User: The target is a HIT family protein from Pseudomonadota.

Target sequence: MIIIDAQEPDYPGFCRVIWRDHVREMSDLTADEQQRLMALVFTVERALRSHFTPDKINLASFGNQVPHLHWHVIPRFTQDRHFPNPVWATASRDEGYRPRVTSEELRDLINSFME

Starting minibinder: MRKAPEWIIKKLEKGEKLNEEENEMLLAMLSALRGEPEVEFYPMSKARELAKKSPKELLRIIEEAKQ

Backbone model:
């Protein structure tokens, strides 16, 4: 699996967890593979919650554009650009709350939760 | 057995460019081919660097990673 820092300007901490082999759907994975994938997704969630204290975490797995299994992990704040809307919908405001973080800080943060 | 994303390779062989999400998947494939640890972290700027390369350059990179 790989973890991507999405580097979305409006959503610092927005990560993707990408299954390494080409698999389209969660149910195409074995039970053990499903558990491994979701354990990593939840590790990323816990790391983001610890650092950002967001109002919500959004978890989503779409794949309409790229039909390869991946999860979005998105820290959400009530004053972020799209709240309460999904980040792909119409924006709620011109400027949203976006705390600063670097990719190196995210890597180190997530790695500290990997055990 | 790992499954390569064959449709990415087919797309590149046709001379078609990859979008940013497809380049993220290419990063995952390259990580596997190079024998990287099972979990790797990348900034999206890494995928954007791949998106700047031509399909021929990306196919060469894939072949080099297999070695």

Model: Nothing here has been measured; all structures and effects on binding are a model's predictions.

User: What does Phe41Leu/Pro43Asp/Arg48Glu do to the binder in the first trial?

Model: It is predicted to bind more weakly, so the starting design remains the incumbent. On the binder's strand, Phe41 nestles among target Ile3, Asp5, Ser103, Leu106, Arg107 and Ile110. The smaller leucine keeps only Ile3, Arg107 and Ile110, perhaps underfilling this pocket. Binder Asp43 meets target Ser103, Glu48 only grazes the target, and binder Met44 loses its backbone hydrogen bonds.

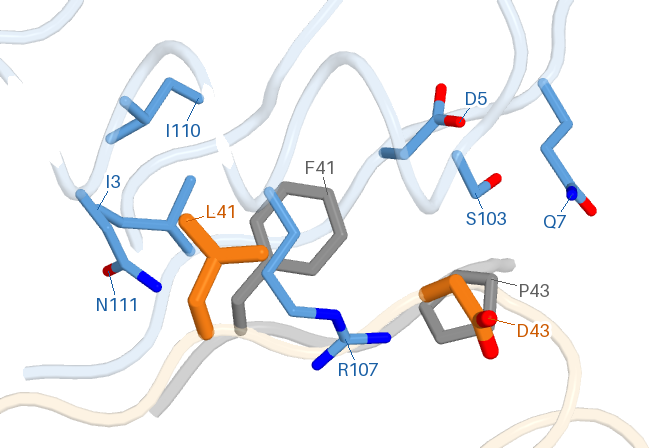
Phe41Leu/Pro43Asp near target Ile3, Ser103 and Ile110, with old side chains gray, new ones orange and target residues blue. Throughout, dashed lines are the polar contacts of just the one model drawn; the description keeps to bonds found in a majority of the models.

User: What about Glu21Gln/Glu40Thr?

Model: This pair comes out ahead in the prediction and is carried forward. Binder position 21 still touches target Val66, and position 40 keeps its backbone pairing with target Met1 and Ile3. Both edits remove negative charge, but the unchanged contacts leave the gain unexplained.

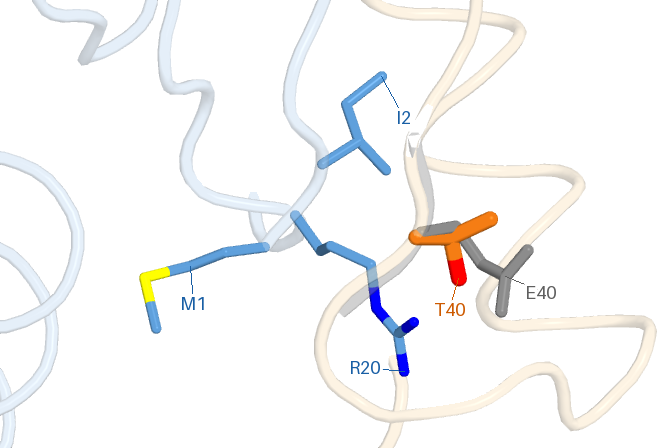
Glu40Thr beside target Met1, Ile2 and Arg20.

User: How does Asn23Gly/Ala32Gly/Lys46Val fare?

Model: It is a better predicted binder and becomes the incumbent. Positions 23 and 46 make no lasting target contact before or after. In the binder's second helix, Gly32 largely gives up alanine's contact with target Arg20, which now hydrogen-bonds to binder Thr40 and the Glu38 backbone. Removing the methyl may give the arginine room, though no edit is tested alone.

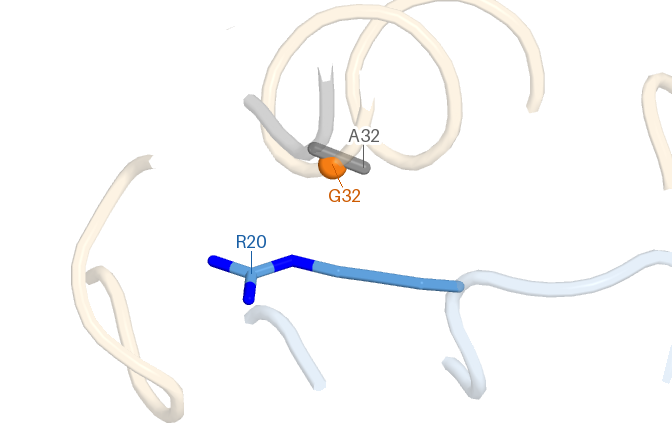
Ala32Gly beside target Arg20.

User: And Glu22Arg/Met25Pro?

Model: These edits are expected to reduce affinity greatly and are dropped. Binder Met25 lies against target Ile18, Val66 and His68, while binder Glu22 only brushes Val66. The variant cannot be placed reliably, so its contacts are unknown. Proline plausibly both removes hydrophobic contact and distorts the second helix.

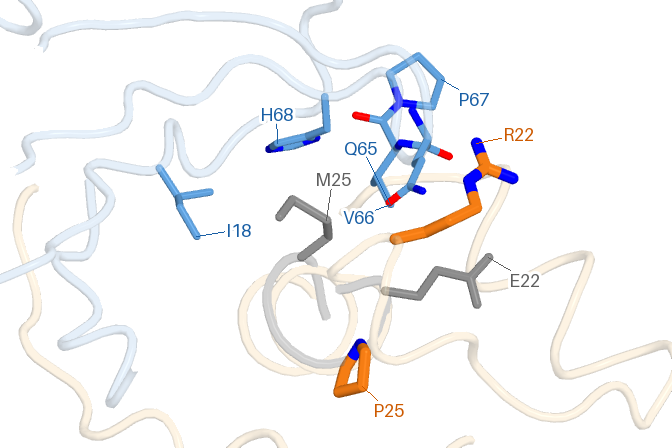
Glu22Arg/Met25Pro laid onto the earlier design's pose, near target Ile18, Val66 and His68.

User: What happens with Ala4Val alone?

Model: The design is predicted to bind more tightly, so Val4 stays. This loop position goes from grazing target His22 to having no stable contact. Elsewhere, binder Glu24, Met25 and Ala28 gain contacts with target Ile4, His22 and Ile18 respectively, while binder Trp7 lets go of target His22 and Val66. The benefit looks indirect, perhaps through a reseating of the second helix.

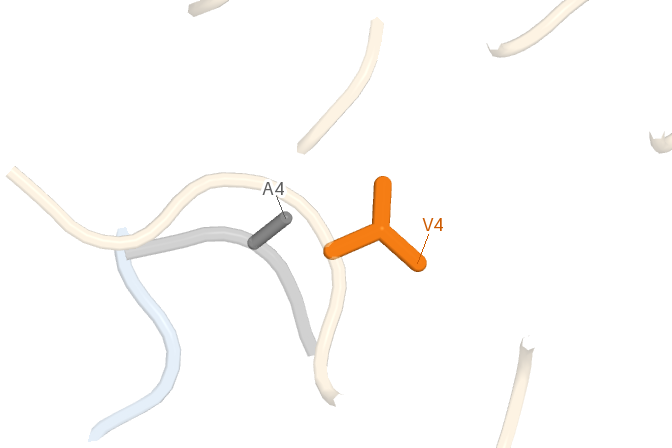
Ala4Val, with no target residue close enough to draw.

User: How about Pro37Phe/Val39Met/Phe41Trp?

Model: It comes out far behind in the prediction, and the incumbent stands. Binder Phe37 keeps the backbone hydrogen bond to target Arg20, and Met39 keeps valine's contacts with target Ile3, Leu40 and Met114. Trp41, however, loses target Leu106 and Ile110, suggesting that the larger ring fits the pocket's hydrophobic part poorly.

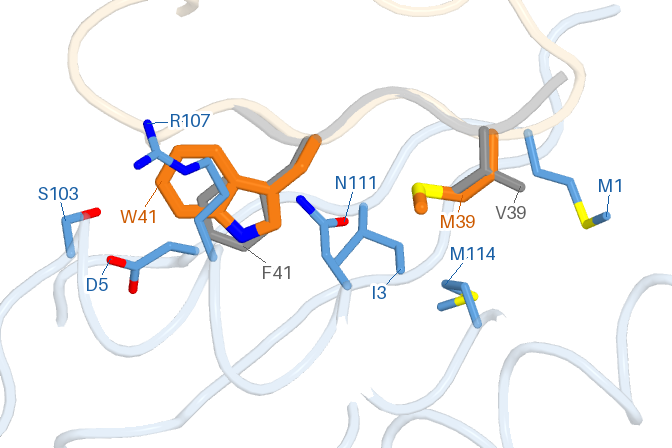
Val39Met/Phe41Trp near target Ile3, Arg107 and Met114.

User: What follows from Met25Gly/Ala28Val/Tyr42Ser?

Model: The result is a poorer predicted binder and is not kept. Gly25 gives up methionine's contacts with target His22 and Val66 and scarcely reaches His68. Ser42 preserves the strand pairing but loses tyrosine's contact with target Ile2. Val28 adds contact with target Arg20, yet the loss of nonpolar surface may matter more.

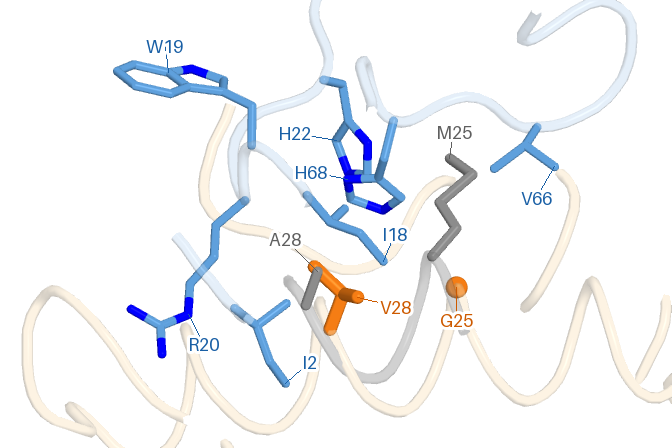
Met25Gly/Ala28Val near target Ile2, Ile18, Val66 and His68.

User: And Thr40Val/Met44Ile/Arg48Pro?

Model: This variant is predicted to bind far more weakly and is discarded. In the incumbent, Thr40 hydrogen-bonds to target Arg20, Arg48 does so to target Gln7, and Met44 covers target Ile4, Ala6 and Gln7. No dependable arrangement emerges for the variant. Valine lacks threonine's hydroxyl and proline may disrupt the third helix, but the cause is uncertain.

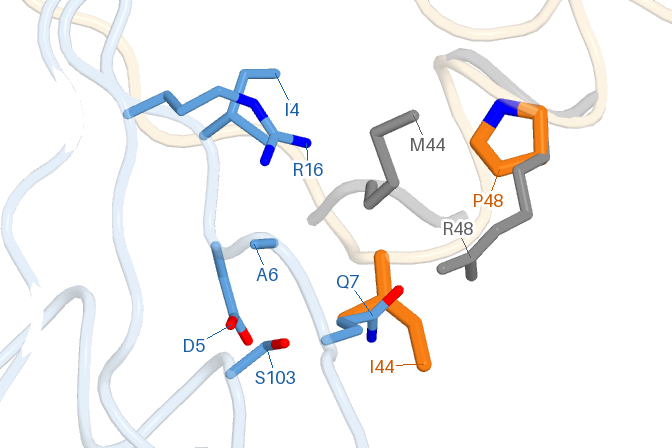
Met44Ile/Arg48Pro laid onto the earlier design's pose, near target Ile4, Ala6 and Gln7.

User: What does Leu27Arg/Phe41Gln do?

Model: It is expected to reduce affinity sharply, leaving the incumbent in place. Gln41 hydrogen-bonds to target Asn111 but loses Asp5, Ser103 and Leu106; a polar amide probably substitutes poorly for a buried ring. Arg27 lacks even leucine's faint contact with target Ile2 and Ile4.

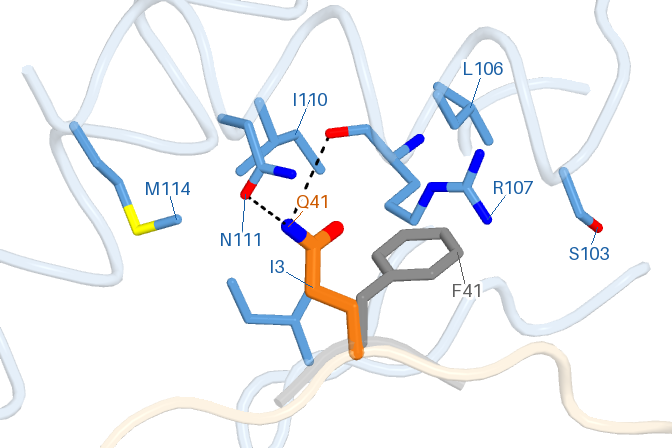
Phe41Gln among target Ile3, Leu106, Ile110 and Asn111.

User: How does Met29Glu/Val39Ile/Pro43His compare?

Model: It is a much poorer predicted binder and is set aside. Like methionine, Glu29 touches target His68, and it adds a hydrogen bond to the target's His22 backbone. But its charge lands near target Asp21, which may repel it. Ile39 retains valine's partners, and His43 meets target Ser103.

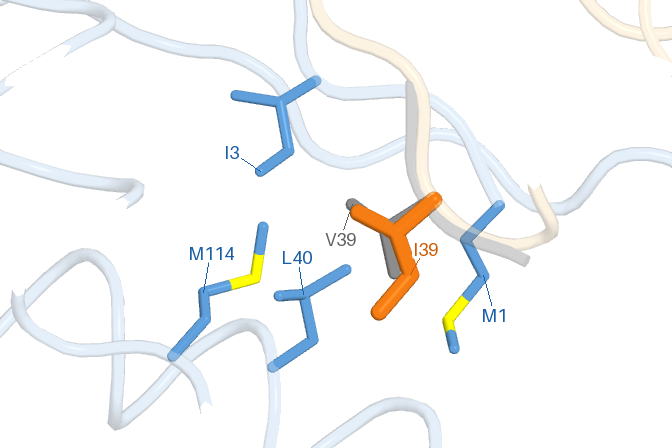
Val39Ile among target Met1, Ile3, Leu40 and Met114.

User: What about Pro5Lys/Leu27Asp/Phe41Met?

Model: The prediction puts it far behind, so none of these edits stays. Lys5 loses proline's contact with target His22, and Asp27 sets a charge at the fringe of target Ile2 and Ile4. Met41 retains the pocket contacts except target Ser103, though a flexible chain may fill the space less well than a ring. Binder Met25, Ala28 and Met29 also shift or lose contacts, so the cost may be shared.

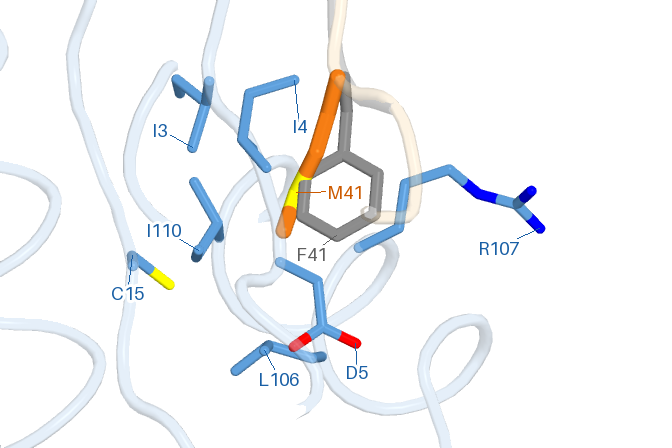
Phe41Met among target Ile3, Leu106, Arg107 and Ile110.

User: And Ala28Glu/Tyr42Arg/Met44Lys?

Model: Much weaker binding is predicted, and the incumbent holds. Glu28 forms a salt bridge with target Arg20 but leaves Ile18, while Arg42 keeps tyrosine's contacts. Lys44 pairs with target Glu8 but loses Ile4 and approaches the target's positive Arg16. The new salt bridges apparently cannot repay the lost hydrophobic contact and possible repulsion.

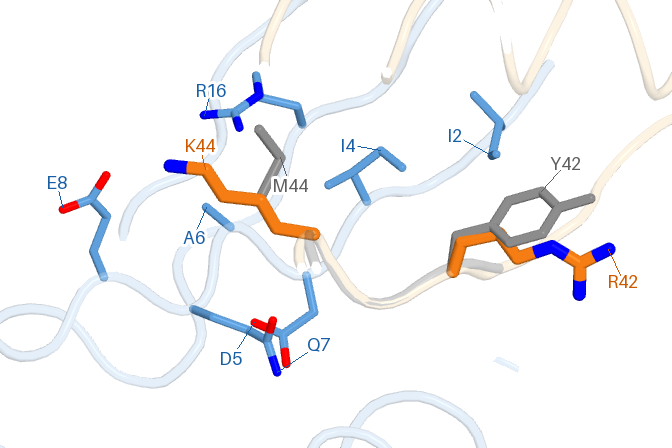
Tyr42Arg/Met44Lys near target Ile2, Ile4, Glu8 and Arg16.

User: What happens with Glu20Asp/Met29Ile/Arg34Trp?

Model: These second-helix edits are expected to enhance affinity, and all join the incumbent. Ile29 rests on target His68 as methionine does, and binder positions 20 and 34 have no persistent target contact either way. Binder Met25 loses target His22, and binder Ser31 lies less snugly against target Arg20. The contacts do not explain the improvement.

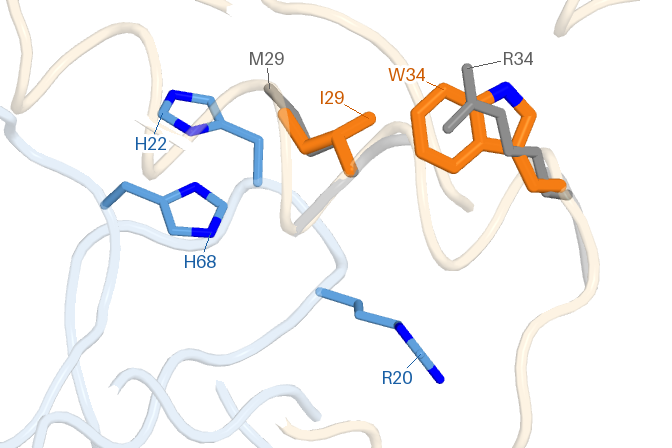
Met29Ile/Arg34Trp with target Arg20, His22 and His68.

User: How does Glu24Tyr/Phe41His/Met44Lys fare?

Model: It is a far poorer predicted binder and goes no further. Tyr24 trades the salt bridge with target Arg16 for a hydrogen bond. His41 reaches target Asn111 but loses Asp5, Ser103 and Leu106, and Lys44 again exchanges target Ile4 for Glu8. Any of these trades could contribute.

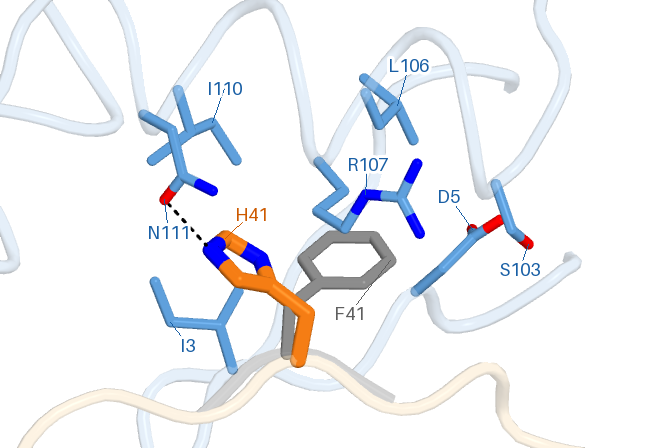
Phe41His among target Ile3, Leu106, Ile110 and Asn111.

User: What about Leu27Phe/Phe41Trp?

Model: The pair is predicted to bind much more weakly and is rejected. Phe27 makes firmer contact with target Ile2, but Trp41 again misses target Leu106 and Ile110. Seeing the same loss alongside different edits strengthens the inference that this pocket needs phenylalanine's shape.

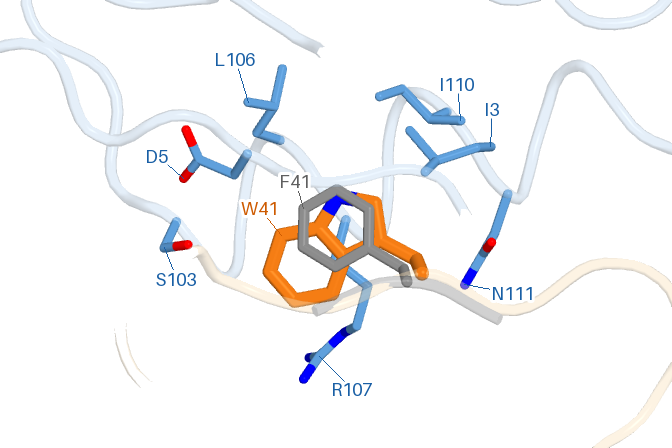
Phe41Trp near target Ile3, Leu106, Arg107 and Ile110.

User: And Arg2Asp/Pro5Gln/Ala28Phe?

Model: A large drop in affinity is expected, so the incumbent remains. Asp2 removes a positive charge near target Arg20, but Gln5 loses target His22. Phe28 adds target Ile4 and His68 to alanine's contacts, while binder Glu24 loses its close fit against target Arg16 and Ile18, and binder Met25 leaves target Val66. The bulky ring may wedge its neighbours away.

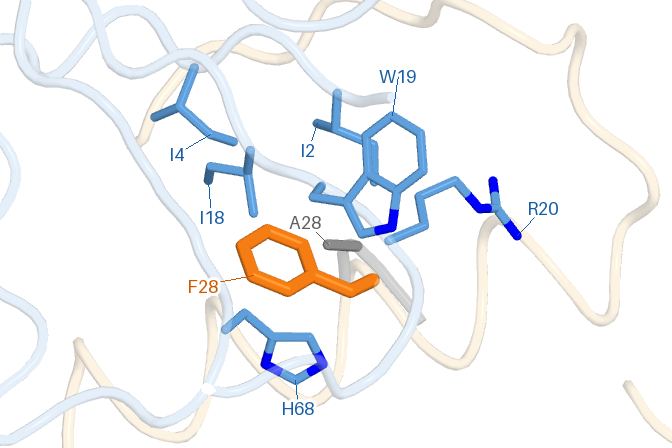
Ala28Phe among target Ile2, Ile4, Ile18 and His68.

User: What does Glu24Gln/Glu38Phe do?

Model: It comes out behind in the prediction, and both glutamates stay. Gln24 has a hydrogen bond to target Arg16 in place of a salt bridge. In the loop before the strand, Phe38 keeps its backbone bonds and leans on target Met1, but forfeits the salt bridge with target Arg36. Charge pairing probably matters at one or both sites.

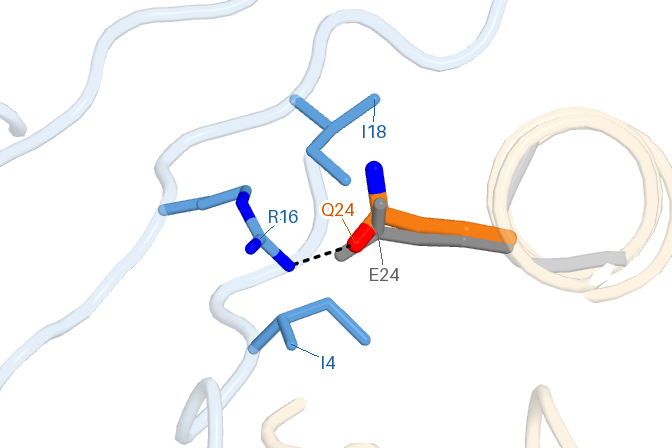
Glu24Gln beside target Ile4, Arg16 and Ile18.

User: How about Arg2Ser/Met44Val?

Model: Predicted binding is about the same, so the incumbent is retained. Ser2 removes the like charge near target Arg20 and hydrogen-bonds to target Asp21. Val44 still covers target Ile4, Ala6 and Gln7, though its backbone bond to Gln7 is lost. The edits may each be neutral or may offset one another.

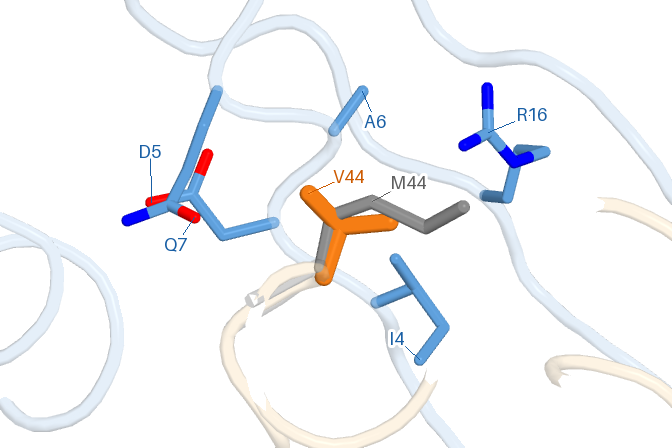
Met44Val beside target Ile4, Ala6 and Gln7.

User: Which design is best overall?

Model: The one carrying Ala4Val/Glu20Asp/Glu21Gln/Asn23Gly/Met29Ile/Ala32Gly/Arg34Trp/Glu40Thr/Lys46Val. It is predicted to bind far more tightly than the start, with a confidently modelled interface.

Final sequence: MRKVPEWIIKKLEKGEKLNDQEGEMLLAILSGLWGEPEVTFYPMSVARELAKKSPKELLRIIEEAKQ

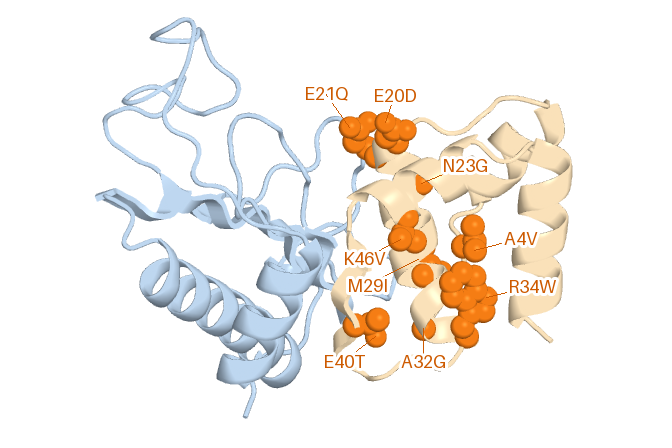
The whole final complex, with the target pale blue, the binder pale orange and side chains that differ from the start as orange spheres.

User: What does this target want from a binder?

Model: The predictions favor a strand whose backbone, across binder positions 38 to 44, pairs with target Met1, Ile3 and Asp5. Along it they favor Val39 against target Leu40 and Met114, Phe41 reaching target Leu106 and Ile110, Tyr42 over target Ile2, and methionine or perhaps valine at 44 over target Ile4.

On the binder's second helix, they favor hydrophobic residues at 25 and 29 by target His68, and a small Ala28 against target Ile2 and Ile18. Binder Glu24 and Glu38 supply opposite charges for target Arg16 and Arg36, while Gly32 may leave target Arg20 room to hydrogen-bond to binder Thr40.

Most edits come in groups, so these individual preferences are inferences. With that caution, the predictions disfavor replacing binder Phe41, adding bulk at 28, placing lysine at 44 or an acid near target Asp21, and putting proline within the contacting helices.